# Nanobody mutations against a PepSY domain-containing protein

The target is a PepSY domain-containing protein from Alphaproteobacteria.

Target sequence: MKKTLLAAIMMLAAVPAFAEPSCNPGAELTPIWQSIKTFEDEGGEVMSFKINGGGCYEIYGKVDGANMEVFFDPNTGEELDRIEA

Starting nanobody, numbered sequentially along the chain: QVQLQESGGGLVQAGGSLRLSCAASGSKSPFSIMGWYRQAPGKQRELLASITIAGITDYADSVKDRFTISRDNAKNTVYLQINSLKPEDTAVYYCNSARGRRYGGPLQYWGQGTQVTVSS

In silico complex, binder last:
Amino acid sequence: MKKTLLAAIMMLAAVPAFAEPSCNPGAELTPIWQSIKTFEDEGGEVMSFKINGGGCYEIYGKVDGANMEVFFDPNTGEELDRIEA
Amino acid sequence: QVQLQESGGGLVQAGGSLRLSCAASGSKSPFSIMGWYRQAPGKQRELLASITIAGITDYADSVKDRFTISRDNAKNTVYLQINSLKPEDTAVYYCNSARGRRYGGPLQYWGQGTQVTVSS
């Protein structure tokens, strides 16, 4: 919907704090295993999955030895953002 | 261990085009945001364009009609197409990427830069 401050944050002179994406799940959601497979295909190890308080799909897992929180739009299956946990 | 490597710079005549590429190594995880900066001698480094992992772009006003940023998350690579080049576009072009952290400050990485020289 709107460009988030996340897009501009970490590469500019002033670095705003991370803000979790917001989602608005519709009537027909993408399958959760699609997001899981995407994460596993990059070599990620899924530790948990949930629909979070913002309405997004959220994977908590490990990539390259780092714990990651990865956020997906449940309507499109597209990744919105990720952070190191 | 994360390293960013720019390529695609060089000498080009005014009115020409170049495509810059920046590949990240040492991490399989895509970055939250990637972008391109440039710095001409005696000037401050300026942000040209950025692109989020979701594909949302932002451009500096001075270049938004001539430059196009894109990325390939699977290859962990960001690109900058630079068209209608002018002598004032001569600079070192730098790739930047960043990833947020739940705890602590963000992680930010810079490439070594690639020279773009536009002759009149």

Every structure and outcome here is a computed prediction, with no laboratory measurement behind it.

## Trial 1: Ser29Asn

The binder's Ser29, in CDR1, rests against target Val63 and hydrogen-bonds to target Arg82. Following Ser29Asn, the complex shows improved predicted binding, and this variant becomes the running best.

The pose shifts. Asn29 keeps the Arg82 bond, adds one to the Val63 backbone and packs against target Met68 and Arg82, although binder Ser27 loses its bond to target Asp64. The longer amide probably fills the site better while staying polar.

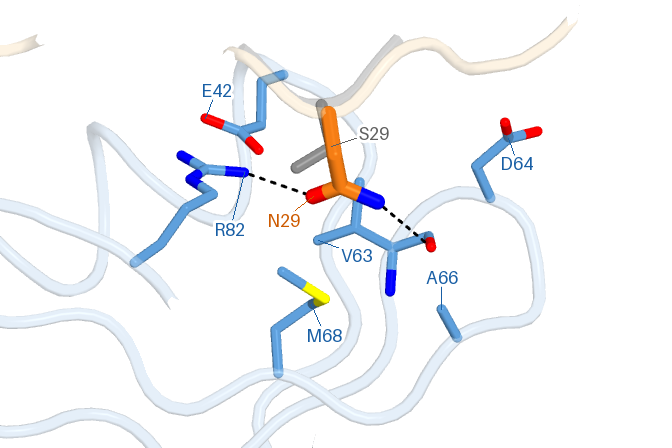
Ser29Asn beside target Val63, Met68 and Arg82, with the old side chain gray, the new one orange and target residues blue. Dashes in these pictures mark polar contacts in a single prediction; a bond that most other predictions lack is treated as absent in the text.

## Trial 2: Ile53Gly

In CDR2, the binder's Ile53 lies across target Glu79, Leu80 and Asp81. According to the prediction, the Ile53Gly variant binds far worse than the running best.

Glycine makes no lasting contact, the pose moves, and binder Ser32 loses a hydrogen bond to the backbone of target Arg82. The isoleucine side chain likely braces the binder against this stretch of the target.

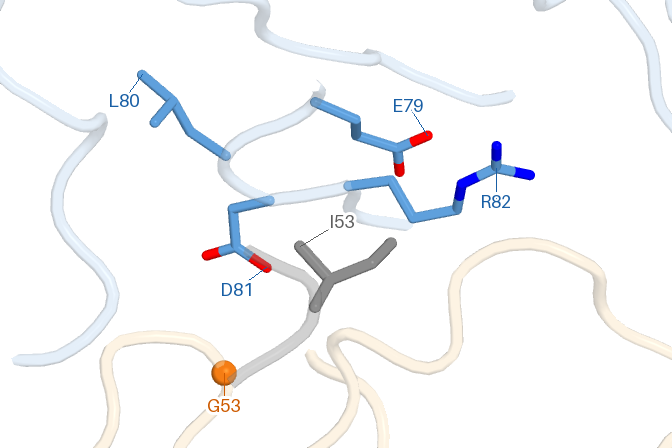
Ile53Gly with target Glu79, Leu80, Asp81 and Arg82.

## Trial 3: Gly26Asn, Asn29Trp, Arg99Asn and Arg101Lys

In the binder's CDR1, Gly26 grazes target Asp64 and Asn29 bonds to target Val63 and Arg82. In CDR3, Arg99 forms a salt bridge with target Glu84, which Arg101 only brushes. Under these mutations, predicted binding is far worse.

No reliable pose emerges, so there are no new contacts to read and no single mutation can be blamed.

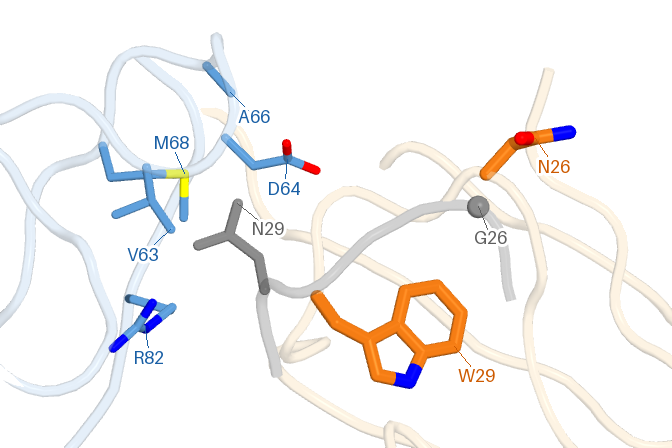
Asn29Trp and Gly26Asn near target Val63, Asp64, Met68 and Arg82.

## Trial 4: Gly100Phe

The binder's Gly100, in CDR3, meets the target only through a backbone-to-backbone hydrogen bond with Glu84. With Gly100Phe, predicted affinity rises, and the mutation joins Asn29 in the running best.

Phe100 keeps that bond and lays its ring against target Val15, Pro16, Ala17, Phe18, Asp81 and Ile83. Covering this mostly nonpolar patch plausibly explains the gain. CDR1 also readjusts: Ser27 regains target Asp64, while Asn29 gives up its bond to the backbone of target Val63.

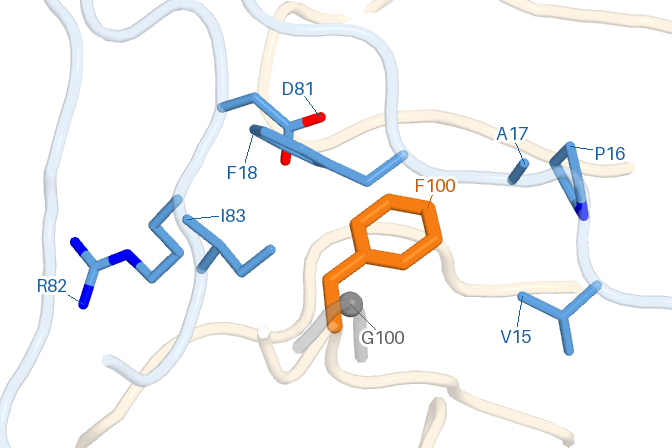
Gly100Phe among target Val15, Pro16, Ala17, Phe18 and Ile83.

## Trial 5: Asn29Phe, Ala54Trp, Phe100Asn and Gln108Leu

The binder's Asn29 bonds to target Arg82, and Ala54 in CDR2 touches target Leu80. Phe100 covers the patch around target Phe18, and Gln108 in CDR3 meets target Val15. Set against the running best, this combination is predicted to bind much more weakly.

The complex cannot be modelled with confidence. Removing both the Asn29 amide and the Phe100 ring may contribute, but the effects cannot be separated.

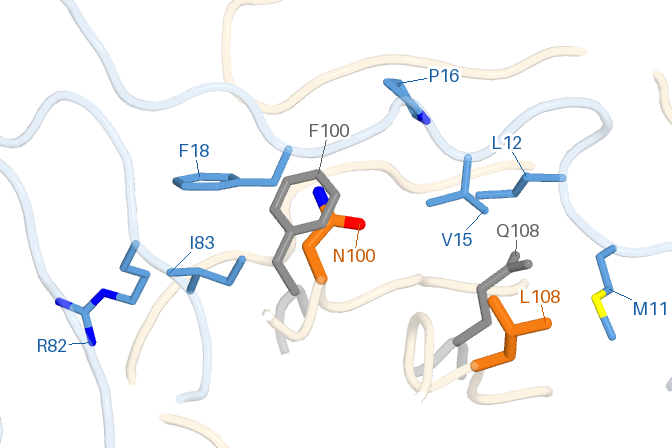
Phe100Asn and Gln108Leu near target Val15, Pro16, Phe18 and Ile83.

## Trial 6: Gly105Pro

The binder's Gly105, in CDR3, has no persistent contact with the target. The computed result for Gly105Pro is essentially unaltered binding.

Pro105 also stays clear of the target, and the loop apparently tolerates its stiffer backbone. The running best keeps glycine.

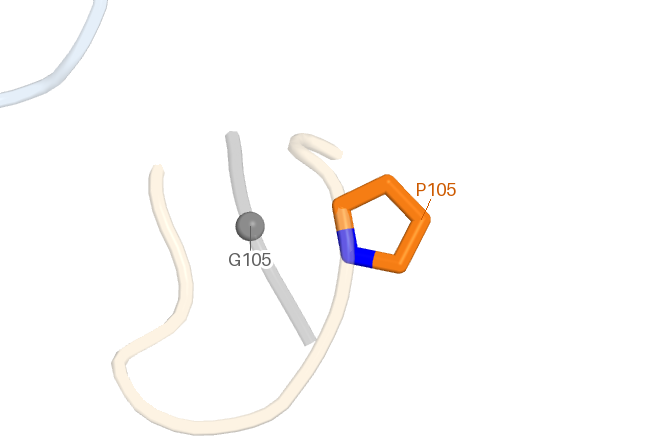
Gly105Pro, with no target residue near enough to be drawn.

## Trial 7: Asn29Trp

The binder's Asn29 sits against target Val63 and Met68, bonding to target Arg82 and, through its own backbone, to target Asp64. Following Asn29Trp, the modelled complex shows impaired binding.

Trp29 still touches Val63, Met68 and Arg82, but its hydrogen bonds are gone, as are those from binder Ser27 and Lys28 to Asp64. Packing alone does not seem to replace this polar network.

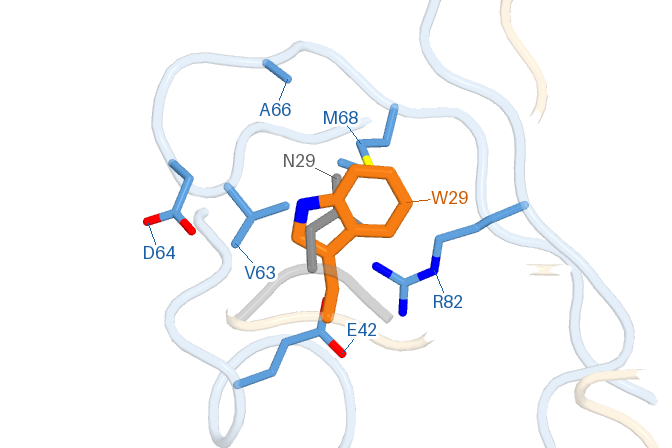
Asn29Trp beside target Val63, Asp64, Met68 and Arg82.

## Trial 8: Tyr103Asn

The binder's Tyr103, in CDR3, leans on Ala85, the target's last residue. According to the prediction, the Tyr103Asn variant binds much like the running best.

Asn103 has no regular target partner, which suggests that this peripheral contact contributes little. Tyrosine is retained.

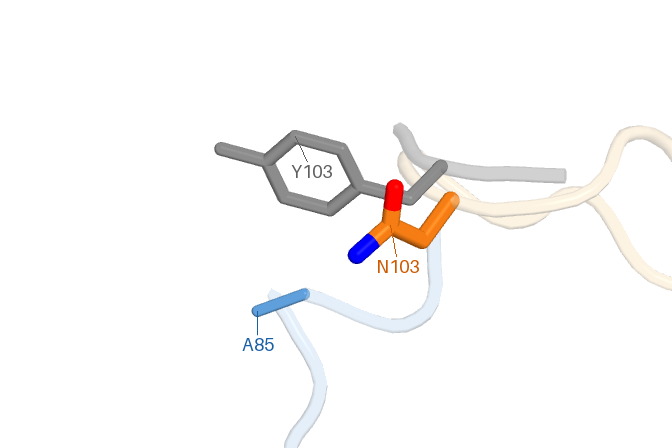
Tyr103Asn next to target Ala85.

## Trial 9: Phe100Arg

The binder's Phe100 covers target Val15 through Phe18, along with Asp81 and Ile83. Under Phe100Arg, predicted binding is largely unaffected, and phenylalanine stays in the running best.

Arg100 still lies against Phe18 and Ile83 and keeps the backbone bond with target Glu84. It adds a salt bridge to Asp81 and a hydrogen bond to the backbone of target Pro16. These polar contacts probably offset the lost packing, so a ring is not essential here.

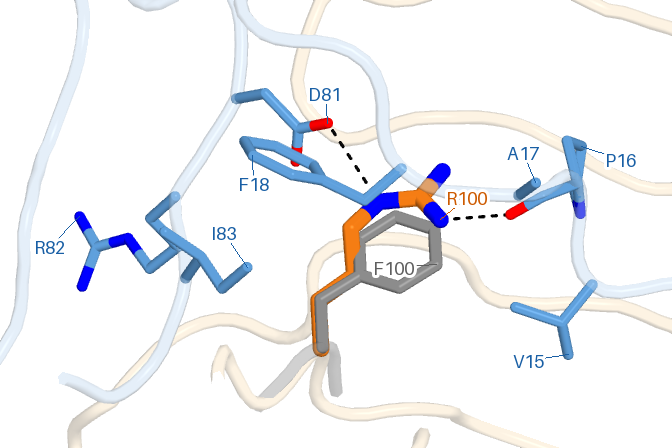
Phe100Arg with target Pro16, Phe18, Asp81 and Ile83.

## Trial 10: Arg102Trp

The binder's Arg102, in CDR3, forms salt bridges with target Glu20 and Glu69, packs against target Ile83 and Ala85, and pairs its backbone with that of target Glu84. With Arg102Trp, predicted affinity falls sharply.

The pose changes, and Trp102 ends up on a different surface, at target Ile36, Glu40 and Val46. A neutral ring cannot pair with the glutamates as arginine does, which likely removes an anchor.

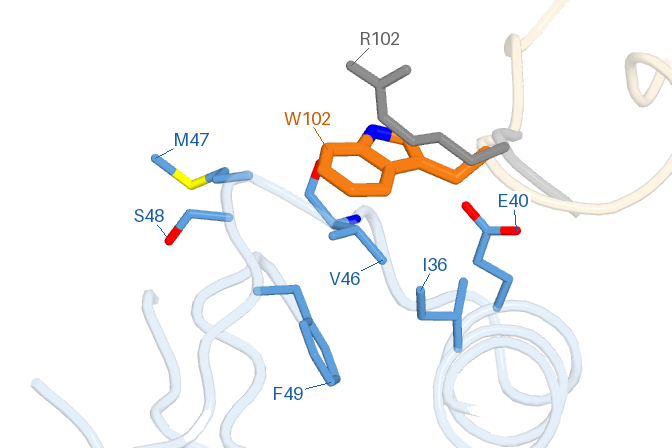
Arg102Trp with target Ile36, Glu40 and Val46, the old binder laid onto the new pose.

## Trial 11: Asn29Phe, Pro30Arg, Phe100Leu and Gln108Asp

In the binder's CDR1, Asn29 bonds to target Arg82 and Pro30 touches target Glu42 and Arg82. In CDR3, Phe100 covers the nonpolar patch and Gln108 meets target Val15. Compared with the running best, predicted binding of this variant is far weaker.

Phe29 packs without hydrogen bonds. Arg30 forms a salt bridge with target Glu79 but sits near the like-charged Arg82. Leu100 packs only against target Phe18 and Ile83, and Asp108 loses touch with the target. Any of these changes could contribute.

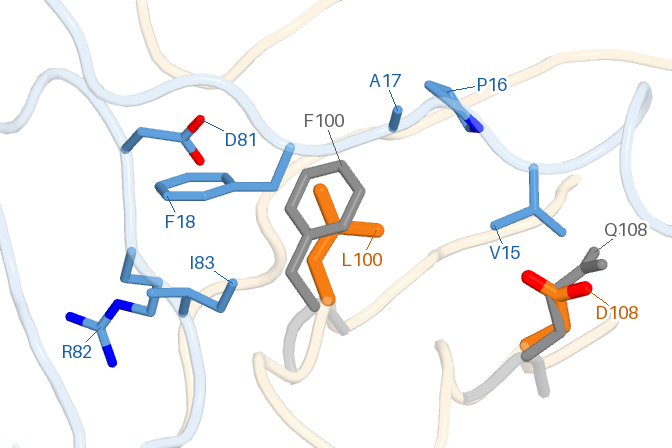
Phe100Leu and Gln108Asp near target Val15, Phe18 and Ile83.

## Trial 12: Ser27Gly, Phe100Ala, Arg101Asn and Pro106Ile

The binder's Ser27 hydrogen-bonds to target Asp64. In CDR3, Phe100 fills the nonpolar patch, Arg101 rests against target Glu84 and Pro106 against target Val15. The computed result for this set is much weaker binding.

In a shifted pose, Gly27 loses the hydrogen bond, Ala100 packs only against target Phe18, and Ile106 just grazes target Pro16. Asn101 still meets Glu84. Thinner coverage of the patch is a plausible cause, though it is not tested alone.

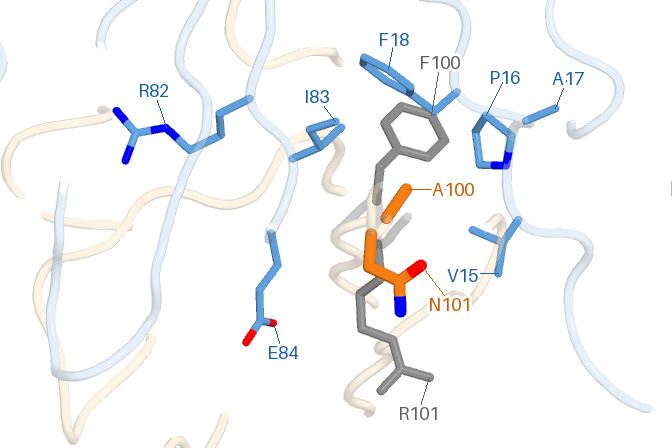
Phe100Ala and Arg101Asn with target Phe18, Ile83 and Glu84.

## Trial 13: Arg102Tyr

The binder's Arg102 pairs its positive charge with target Glu20 and Glu69. Following Arg102Tyr, the complex shows severely impaired binding in the prediction.

Tyr102 stays in the site, hydrogen-bonding to Glu69 and keeping the contacts with target Ile83, Glu84 and Ala85. The salt bridges are the main loss, so this result and Arg102Trp together point to charge as the important feature.

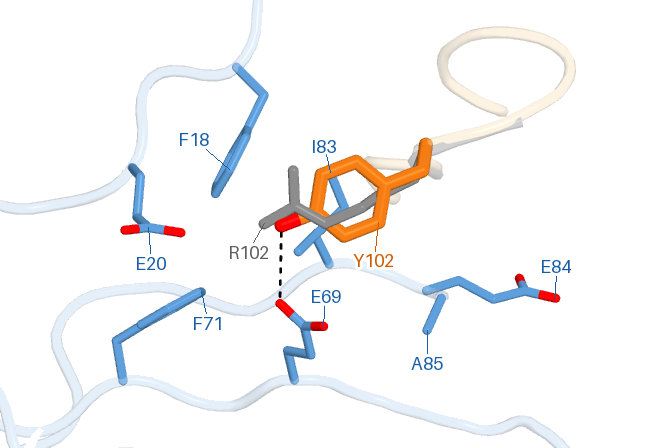
Arg102Tyr among target Glu20, Glu69, Ile83, Glu84 and Ala85.

## Trial 14: Ile53Tyr, Arg99Tyr, Phe100Asn and Arg102Tyr

The binder's Ile53 lies against target Glu79, Asp81 and Arg82, while Arg99 now has no stable partner. Phe100 covers the nonpolar patch, and Arg102 engages target Glu20 and Glu69. According to the prediction, this variant binds far worse than the running best.

No trustworthy placement is found. Arg102Tyr is very costly alone and may suffice to explain the drop, leaving the other mutations' effects unknown.

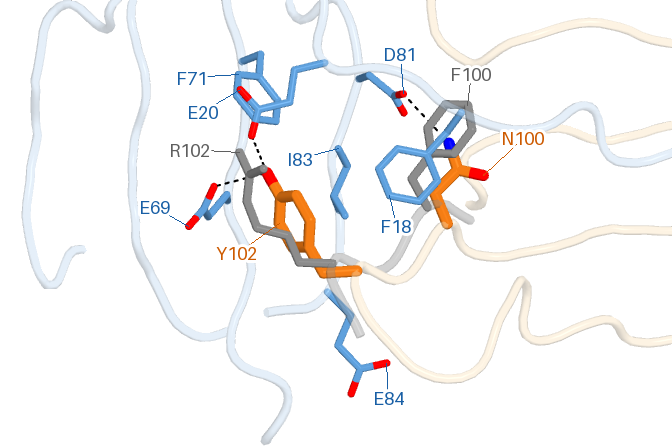
Arg102Tyr and Phe100Asn near target Phe18, Glu20, Glu69 and Ile83.

## Trial 15: Ser32Tyr

The binder's Ser32, in CDR1, hydrogen-bonds to target Asp81 and the backbone of target Arg82. Under Ser32Tyr, binding is expected to be much worse.

The modelled binder settles into no convincing pose. Serine bonds at close range, so a bulky ring probably does not fit and would carry the hydroxyl too far out.

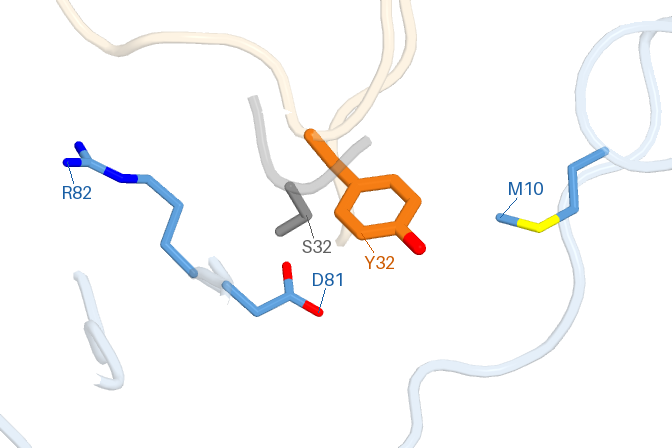
Ser32Tyr beside target Asp81 and Arg82.

## Trial 16: Asn29Leu

The binder's Asn29 touches target Val63 and Met68 and bonds to target Asp64 and Arg82. With Asn29Leu, predicted affinity falls steeply.

Leu29 contacts only Val63, and binder Lys28 loses its backbone bond to Asp64. Leucine is close to asparagine in size, so the missing polar group is the likely cause. Tryptophan may cost less because it preserves more packing.

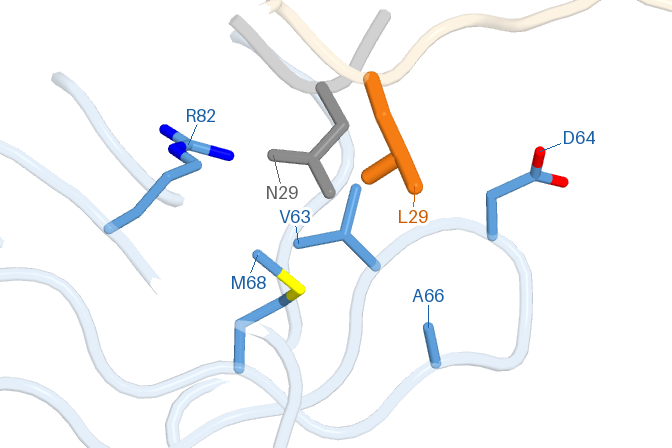
Asn29Leu with target Val63, Asp64, Met68 and Arg82.

## Trial 17: Asn29Tyr, Ser32Ala, Arg101Phe and Tyr103Ile

The binder's Asn29 and Ser32 hydrogen-bond to target Arg82 and Asp81, respectively. Its Arg101 touches target Glu84, and Tyr103 touches target Ala85. Relative to the running best, this combination is predicted to bind far more weakly.

Tyr29 packs broadly and bonds to Glu84 instead of Arg82, while Ala32 makes only glancing contact. Phe101 stays against Glu84, and Ile103 is out of reach of the target. Lost CDR1 hydrogen bonds, including those to target Asp64, may be responsible, but no mutation is isolated.

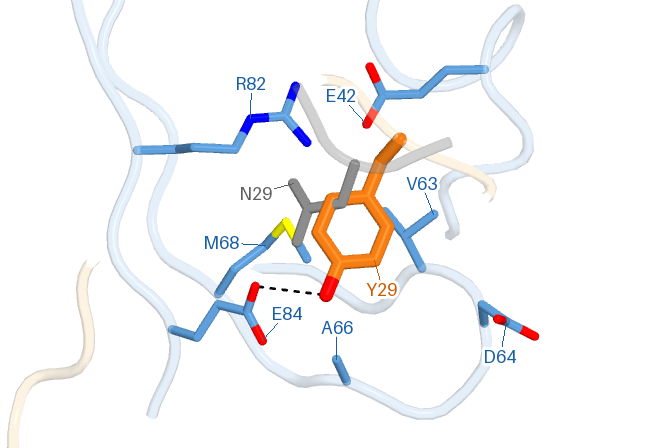
Asn29Tyr among target Val63, Ala66, Met68, Arg82 and Glu84.

## Trial 18: Pro30Gly, Ile33Leu, Ala54Gly and Gly55Arg

In the binder's CDR1, Pro30 touches target Glu42 and Arg82, and Ile33 touches target Pro16. In CDR2, Ala54 rests on target Leu80, while Gly55 has no consistent contact. The computed result for these mutations is tighter binding, and all are carried forward.

Gly30 lets go of the target and Leu33 stays on Pro16. Gly54 forms a backbone-to-backbone hydrogen bond with Leu80, and Arg55 a salt bridge with target Glu78. The binder's framework also gains contacts, Tyr37 with the backbone of target Ala14 and Leu47 with Pro16, while Ser32 loses its bond to the Arg82 backbone. The new CDR2 interactions are a plausible source of the gain, but the credit belongs to the set.

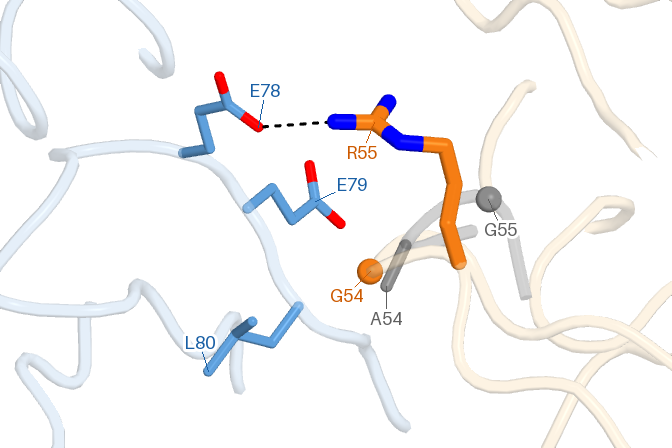
Ala54Gly and Gly55Arg beside target Glu78, Glu79 and Leu80.

## The resulting design

The best design overall carries Ser29Asn, Pro30Gly, Ile33Leu, Ala54Gly, Gly55Arg and Gly100Phe. It is predicted to bind far better than the starting nanobody, with a confidently modelled interface.

Final sequence: QVQLQESGGGLVQAGGSLRLSCAASGSKNGFSLMGWYRQAPGKQRELLASITIGRITDYADSVKDRFTISRDNAKNTVYLQINSLKPEDTAVYYCNSARFRRYGGPLQYWGQGTQVTVSS

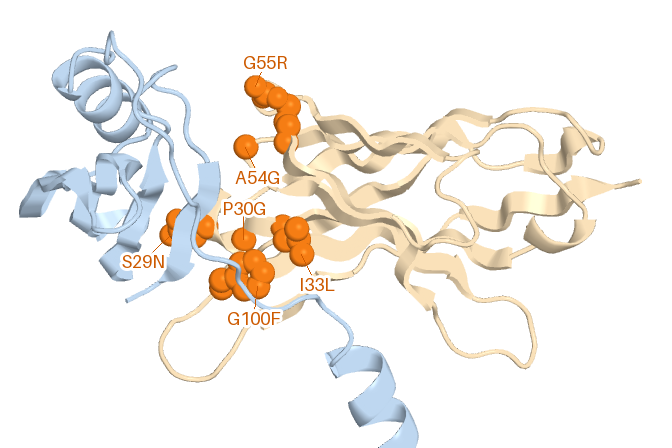
The whole final complex, with the target pale blue, the binder pale orange and side chains that differ from the start as orange spheres.

## What the predictions favor

All three CDRs engage the target's C-terminal stretch, from Glu78 to Ala85. In CDR3, the predictions favor arginine at binder position 102, facing target Glu20 and Glu69. Position 100 suits a large side chain reaching target Phe18 and Ile83, with phenylalanine and arginine about equal. Positions 103 and 105 tolerate the substitutions tried singly.

In CDR1, small polar side chains are preferred: asparagine at 29, bonding to target Arg82, and serine at 32, bonding to target Asp81. In CDR2, isoleucine at 53 supplies packing against target Glu79 through Asp81. Gly54 and Arg55 suit target Leu80 and Glu78, although they are supported only as a group with Gly30 and Leu33.

The predictions argue against neutral aromatics at binder position 102, nonpolar replacements at 29, a bulky ring at 32 and removal of the side chain at 53.